The target is a bacterial HEPN domain-containing protein.

Target sequence: MQRLLRPRPFALCVIEGGTFHVTSQWVITIAELRAIANARLDDASVLFQNDRLDGAVYLCGYAIELSLKARICTTLGWLGFPVTRSEFENLASFKTHKLDVLLLLSGLEQLIKTKHLEQWSAVSTWDPEARYKSVGHTTSEQAELMLFSTILLSGVI

Starting nanobody (both chains are numbered sequentially): QVQLVESGGGLVQAGGSLRLSCAASGRTDDVFAYGWFRQAPGKEREFVAAIIVIGGITYYADSVKGRFTISRDNAKNTVYLQMNSLKPEDTAVYYCAADLGEGQRFSRAEGYDYWGQGTQVTVSS

The predicted pose of the binder on its target:
């Protein structure tokens, strides 16, 4: 199995004029998505332990988003997730930060919402617009709940 | 069915150190996190530290940050609490606990499914 892995670039299949075209482009791979997600979670943990609660919660959301994008790739049999405008052509539904949409596309909605609903509820309202919220808007209880939920969900997704 | 046995408690002078051990046995593969809690006479049980099994991420109560270190030896299924610069207010029964991932917070005793019997730590002035 693993000896079938080759160096990138990955090829994207696109539909153009009713035919499939294979293009050689650098998409972000499942392994890269997982590594970045783990790094954002580690960053969030460091921030939390140093009472940087707003930043901790903010980075937790990206850890979940990236984990969901990696799962979408697994579910759809993709080698990697689109990054550029051309890679998103005809894939507009996948170009989002909405965690509920990404969960649906991942195929894990039933599992997460039946077995991990409380943790999902804690993270699901996360939005990149949090970067505009006032300093100190996050309580210690909110940050702990978000971090706990992110760690647990990251292990399931 | 996780069993937890604490050891390493005792009497120590203020400024001293102790290392507590928590030997885990049974179905330890199911454990999401281990925690240390403590309870002084007449007080509520309070969170001390937690470690997440996958990744080894650690959390500490503010009162022990910089003085206590939680760690885990995966091969021995043993969780440690290294306690340095001990103060009389650290005097308590220390409990090890295991969370199977059904809790909501590392700092809340209600989230932990299995508990040890505790080990006494006494810090004299």
């Amino acid at each position: 199995m693993q000896r079938l892995l080759r160096p990138r670039p990955f090829a994207l299949c696109v539909i153009e004029g009713g035919t499939f075209h294979v293009t050689s482009q650098w998409v972000i791979t499942i392994a890269e998505l997982r590594a970045i997600a783990n790094a954002r979670l580690d960053d969030a943990s460091v921030l939390f332990q140093n009472d940087r609660l707003d930043g901790a919660v903010y980075l937790c959301g990206y850890a979940i988003e990236l984990s969901l994008k990696a799962r979408i790739c697994t579910t759809l049999g993709w080698l990697g997730f689109p990054v550029t405008r051309s890679e998103f052509e005809n894939l507009a539904s996948f170009k989002t930060h909405k965690l509920d949409v990404l969960l649906l596309l991942s195929g894990l909605e039933q599992l997460i919402k039946t077995k991990h609903l409380e943790q999902w509820s804690a993270v699901s309202t996360w939005d990149p617009e949090a970067r505009y919220k006032s300093v100190g808007h996050t309580t210690s209880e909110q940050a702990e709940l978000m971090l706990f939920s992110t760690i647990l969900l990251s292990g399931v997704i | 069915q996780v069993q937890l046995v604490e050891s390493g408690g005792g009497l120590v002078q203020a400024g001293g150190s102790l290392r507590l051990s928590c030997a885990a046995s049974g179905r330890t593969d199911d454990v999401f996190a281990y925690g240390w809690f403590r309870q002084a006479p007449g007080k509520e049980r309070e969170f001390v530290a937690a470690i997440i099994v996958i990744g080894g991420i650690t959390y500490y109560a503010d009162s022990v940050k910089g003085r206590f270190t939680i760690s885990r030896d995966n091969a021995k299924n043993t969780v440690y609490l290294q306690m340095n610069s001990l103060k009389p207010e650290d005097t308590a029964v220390y409990y090890c606990a295991a969370d199977l991932g059904e809790g909501q917070r590392f700092s809340r005793a209600e989230g932990y499914d299995y508990w040890g019997q505790g080990t006494q730590v006494t810090v004299s002035s």

All structures here are predicted, and every binding outcome is computed from them rather than measured.

## Mutant 1: G101V/G103M/F106I

G101V/G103M/F106I is predicted to impair binding severely relative to the starting design, which remains the incumbent. In the binder's CDR3, Gly101 and Gly103 only graze the target, while Phe106 packs against target Phe148 and forms a backbone hydrogen bond to Glu144. The mutant has no reliable pose. Lost loop flexibility or lost aromatic packing could be responsible, but the replacements cannot be separated.

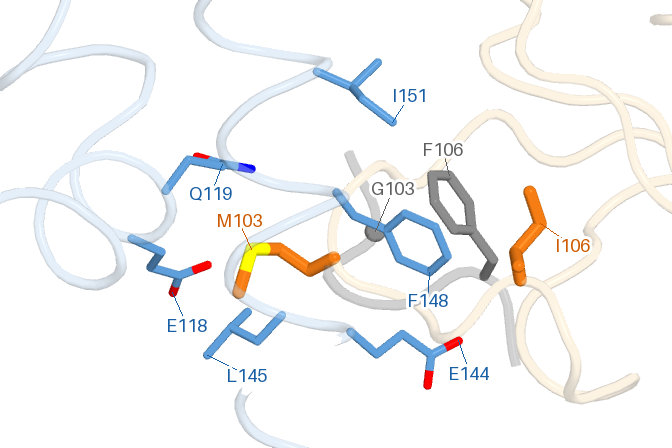
F106I and G103M near target Glu144, Leu145 and Phe148, with old side chains gray, new ones orange and target residues blue. Only one of the repeated predictions is pictured each time, with dashes for its possible hydrogen bonds; the text goes by what most predictions agree on, which may be fewer bonds.

## Mutant 2: I57R/T58P/G101W

Bearing I57R/T58P/G101W, the binder is expected to bind far less strongly. In the incumbent's CDR2, Ile57 brushes target Ser45, and the backbone of Thr58 hydrogen-bonds to target Gln49. The mutant cannot be placed with confidence. Proline restricts the backbone and lacks an amide hydrogen, so it may disturb that bond, although the bulky arginine or CDR3 tryptophan could equally be at fault.

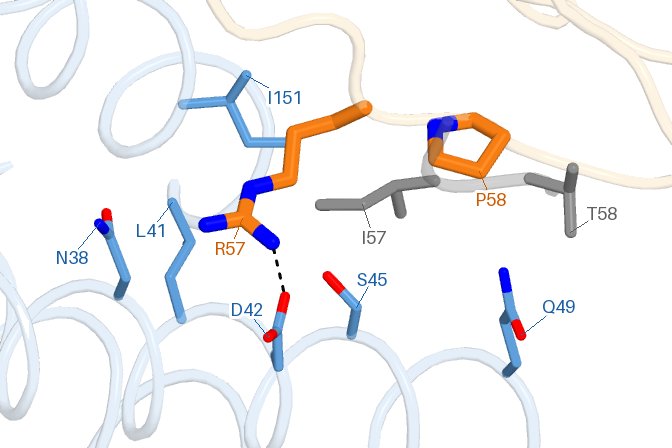
I57R and T58P beside target Leu41, Ser45 and Gln49.

## Mutant 3: F32L

Taken alone, F32L may well bind less tightly than the incumbent, according to the prediction. Phe32 in CDR1 packs against a hydrophobic patch formed by target Phe148, Ile151 and Leu152, and with leucine no dependable pose emerges. Hydrophobicity alone appears insufficient here, perhaps because it takes a broad ring to span all three residues.

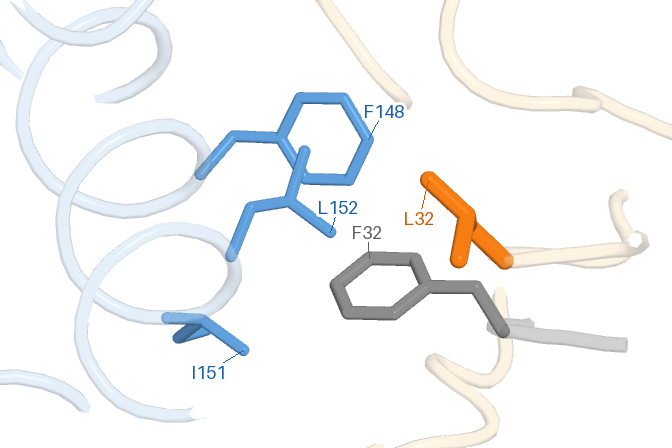
F32L with target Phe148, Ile151 and Leu152.

## Mutant 4: Y59L/F106I

Set against the incumbent, Y59L/F106I is a much weaker predicted binder. It removes two rings, CDR2 Tyr59 from target Phe48 and Leu147, and CDR3 Phe106 from target Phe148, and its placement is uncertain. Both mutants containing F106I fare badly, which casts suspicion on that replacement without isolating it.

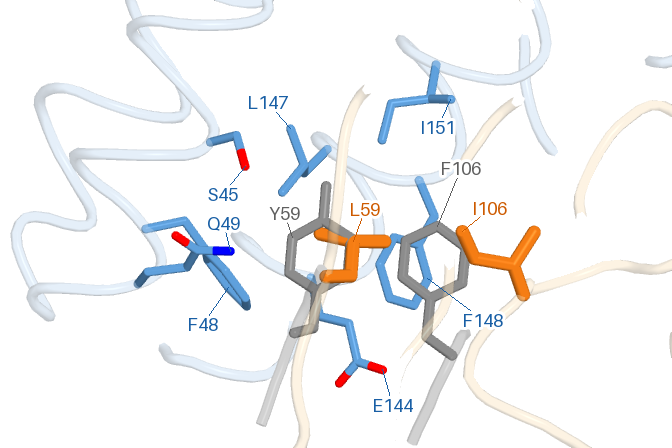
Y59L and F106I near target Phe48, Leu147 and Phe148.

## Mutant 5: A33L

A33L probably improves binding, as modelled. Ala33 in CDR1 makes no consistent contact, whereas leucine reaches target Phe148. Binder Gln104 also gains packing against target Leu145. The longer nonpolar side chain seems to fill unused space beside the target's aromatic ring. This mutant becomes the incumbent.

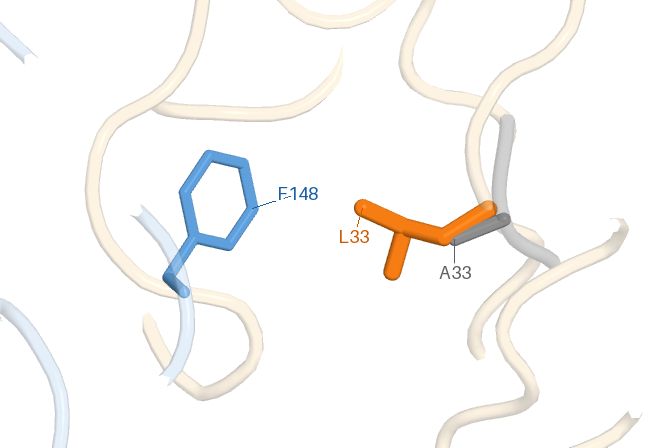
A33L beside target Phe148.

## Mutant 6: G103P

With G103P, the binder is predicted to bind much less strongly. Gly103 lies in only light contact with target Gln119 and Phe148, yet the proline mutant has no credible pose. Since there is little contact to lose, the likely cause is conformational: CDR3 may need backbone angles or clearance that proline cannot provide.

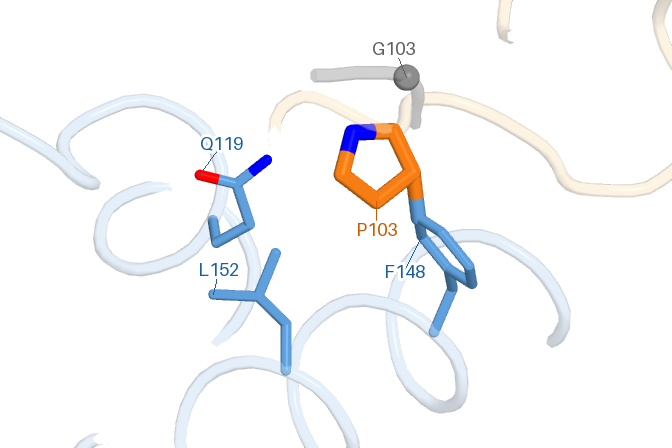
G103P near target Gln119, Phe148 and Leu152.

## Mutant 7: I52F/R108S

The I52F/R108S variant is computed to bind far more tightly than the incumbent. Ile52 in CDR2 packs only against target Ile151, while phenylalanine covers both Ile151 and Phe148. Binder Ile57 also settles against target Leu41 and Ile151. In CDR3, Arg108 merely skims target Glu144, and serine makes no lasting contact. Wider coverage of the hydrophobic patch is the plausible explanation, though neither replacement is tested alone. Both are carried forward.

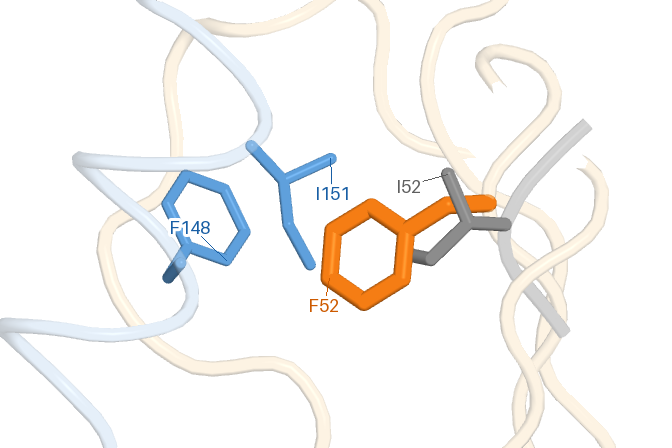
I52F against target Phe148 and Ile151.

## Mutant 8: Q104G

Compared with the incumbent, Q104G is a stronger binder in the prediction. Gln104 in CDR3 packs against target Leu145, whereas glycine only brushes Glu144, Leu145 and Phe148. The contacts do not explain the gain, although glycine might relieve crowding or strain in the loop. The replacement is retained.

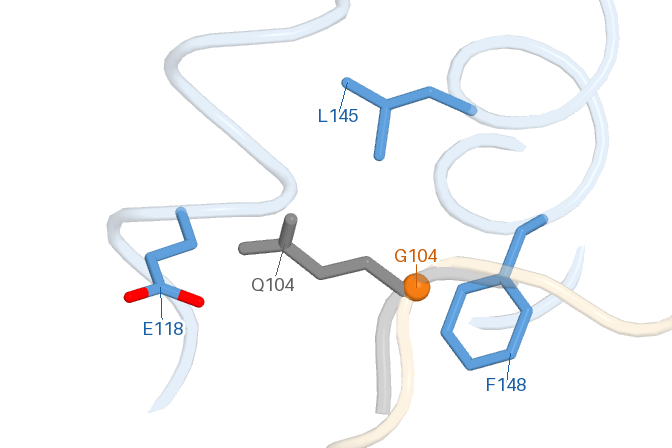
Q104G near target Glu118, Leu145 and Phe148.

## Mutant 9: I54V

I54V is expected to make little difference to binding. Ile54 in CDR2 lightly touches target Ile151, Leu152, Ser154 and Gly155, and valine keeps only the marginal contact with Ile151. The missing methyl group apparently contributes little, and the incumbent stands.

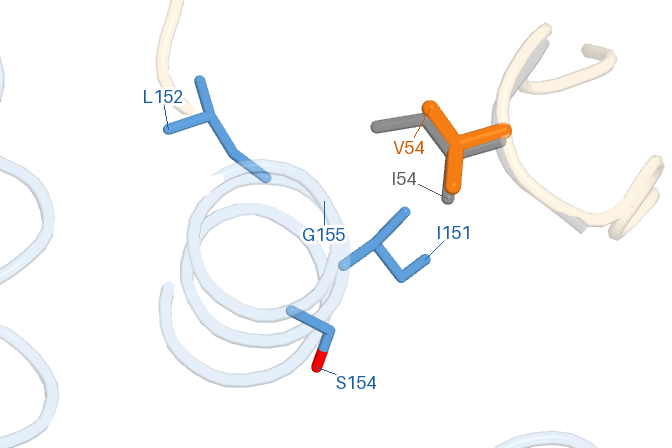
I54V with target Ile151, Leu152, Ser154 and Gly155.

## Mutant 10: L33V/G101R/G104A

Carrying L33V/G101R/G104A, the binder has weaker predicted binding. Valine at binder position 33 barely reaches target Phe148, against which leucine packs. In CDR3, Arg101 gains packing on target Leu152 and Phe106 on target Phe148, while Ala104, like glycine, stays in light contact. The added contacts do not yield a better design. Shortening residue 33 fits the loss, given the benefit of A33L, but replacing two glycines may also matter.

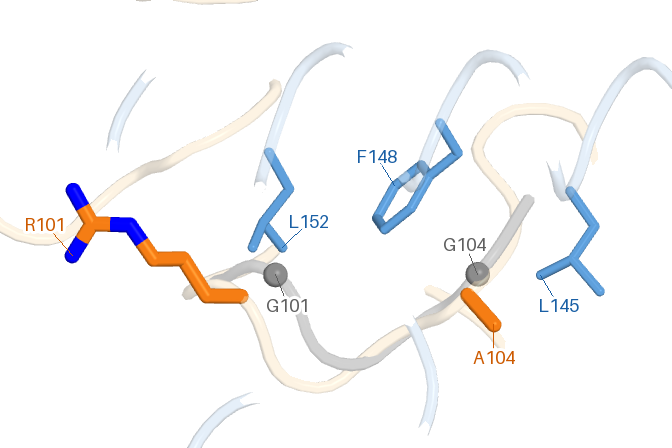
G104A and G101R near target Leu145, Phe148 and Leu152.

## Mutant 11: L33D/F52G

L33D/F52G is modelled as binding far less tightly than the incumbent. Binder Leu33 and Phe52 both rest on target Phe148, with Phe52 also covering Ile151, and the mutant has no well-defined pose. Aspartate brings a charge to a nonpolar surface and glycine removes the ring altogether, so either could undermine this cluster.

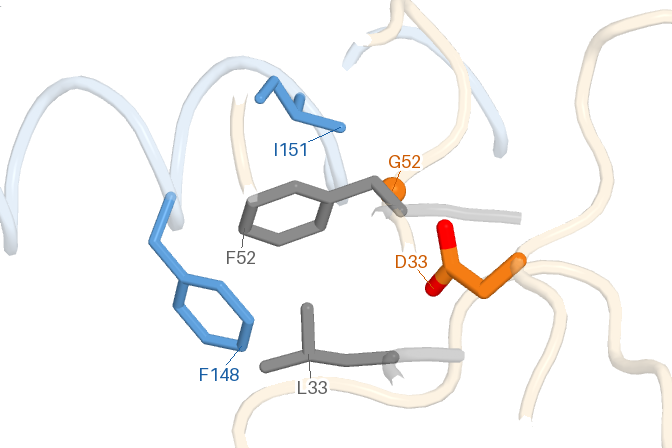
F52G and L33D beside target Phe148 and Ile151.

## Mutant 12: G101D/R105N

Relative to the incumbent, G101D/R105N is predicted to be a much weaker binder. Aspartate loses the faint contacts of binder Gly101 with target Gln119, Phe148 and Leu152. Asn105 grazes target Glu144 and Phe148 just as Arg105 does. These small changes do not account for so large a loss. One possibility is electrostatic, since both replacements make CDR3 more negative near target glutamates.

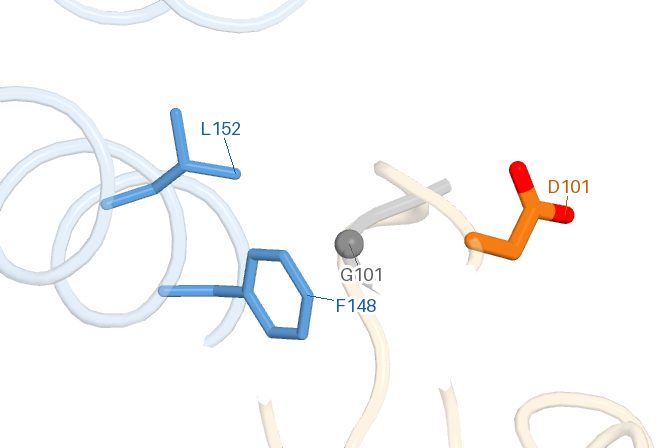
G101D near target Phe148 and Leu152.

## Mutant 13: V31I/V53T/G55L

V31I/V53T/G55L likely improves binding, by the computed comparison. Binder positions 31 in CDR1 and 53 in CDR2 make no persistent target contact before or after replacement. Leu55, unlike the glycine it replaces, packs against target Asn38, and neighboring binder Ile54 now packs against target Ile151. This extension of the CDR2 contact surface may underlie the gain, but indirect effects of the other two replacements cannot be excluded. All three enter the incumbent.

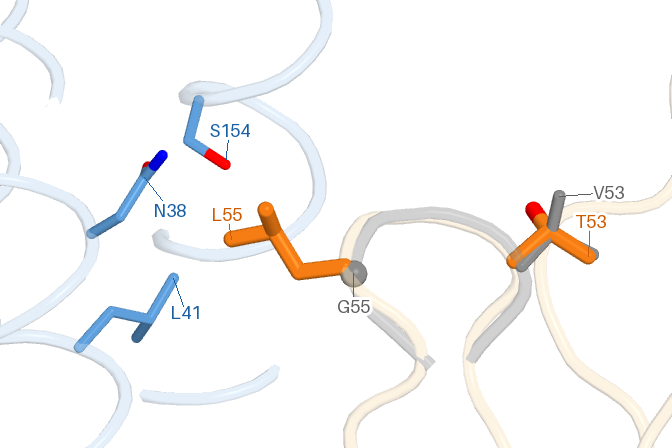
G55L and V53T near target Asn38, Leu41 and Ser154.

## Mutant 14: F106Y/S107G

Bearing F106Y/S107G, the binder is expected to bind the target much less strongly. Tyr106 preserves the packing of Phe106 against target Phe48 and Glu144, along with its backbone hydrogen bond to Glu144. Binder Ser107 hydrogen-bonds to Glu144 through both backbone and side chain, and glycine keeps neither bond. Binder Leu33 also loses its packing on target Phe148, and framework Lys65 its hydrogen bond to the backbone of target Gln49. Loss of the serine anchor is the most direct explanation, though the tyrosine hydroxyl may contribute.

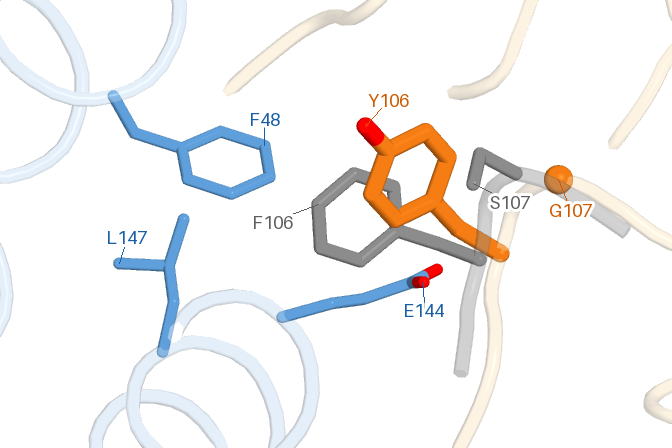
F106Y and S107G with target Phe48, Glu144 and Leu147.

## Mutant 15: I54V

Taken alone in the current background, I54V is predicted to bind about as tightly as the incumbent. Binder Ile54 now packs against target Ile151 and Gly155, and valine maintains both contacts. Either branched side chain seems to suffice, and isoleucine stays.

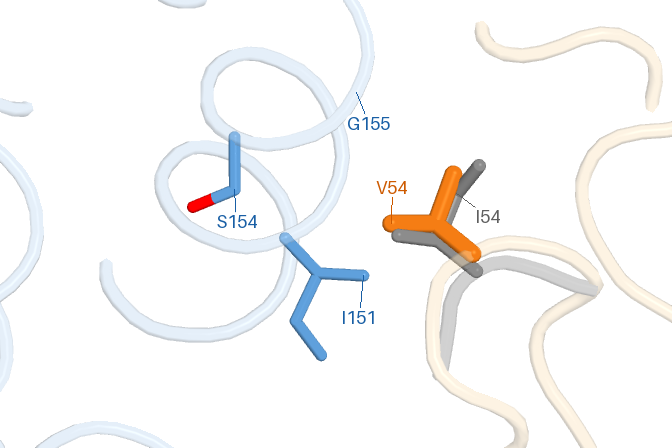
I54V with target Ile151, Ser154 and Gly155.

## Mutant 16: Y59S/E102W

Set against the incumbent, Y59S/E102W is a roughly equivalent binder in the model. Binder Tyr59 hydrogen-bonds to target Ser45 and packs against Ser45, Phe48 and Leu147. Serine trades these contacts for a hydrogen bond to target Gln49. In CDR3, Trp102 only skims target Phe148, as glutamate does. Binder Phe106 gains packing on target Leu147 and Phe148, while binder Leu33 loses its hold on Phe148. The changes may offset one another, and the incumbent is kept.

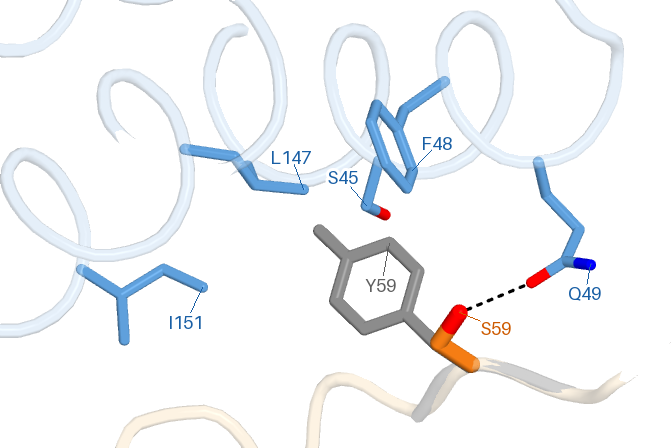
Y59S near target Ser45, Phe48, Gln49 and Leu147.

## Final design and target preferences

The best design is mutant 13, which carries V31I/A33L/I52F/V53T/G55L/Q104G/R108S. Its interface is modelled with confidence, and its predicted binding is far stronger than that of the starting nanobody.

Final sequence: QVQLVESGGGLVQAGGSLRLSCAASGRTDDIFLYGWFRQAPGKEREFVAAIFTILGITYYADSVKGRFTISRDNAKNTVYLQMNSLKPEDTAVYYCAADLGEGGRFSSAEGYDYWGQGTQVTVSS

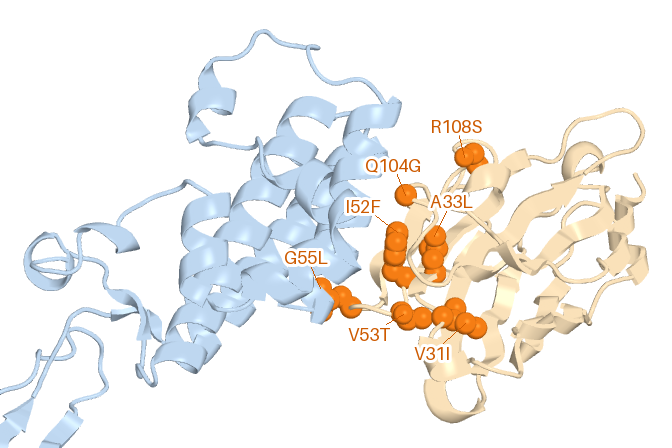
The final complex, with the target pale blue, the binder pale orange and side chains that differ from the start as orange spheres.

The predictions favor broad nonpolar coverage of the helical patch at target Phe148, Ile151 and Leu152. The binder supplies this with aromatic rings at 32 and 52, leucine at 33, and isoleucine or valine at 54. Its Leu55 and Ile57 extend the contact to target Asn38 and Leu41.

Target Glu144 is a polar anchor, served by the hydrogen bonds of binder Ser107 and the backbone of Phe106, whose ring packs against target Phe48. Target Gln49 forms further hydrogen bonds with the binder's framework, at Lys65 and the backbone of Tyr60. Binder Tyr59 contacts this region too, but its ring appears dispensable in at least one context.

In CDR3, the predictions favor glycine over glutamine at 104 and over proline at 103. Every mutant that replaces Gly101 fares worse, though always with other replacements present. On the same computed evidence, the changes to avoid are shrinking the side chains at binder positions 32, 33 and 52, putting charge against the hydrophobic patch, rigidifying CDR3 or making it more acidic, and removing the hydrogen bonds to target Glu144.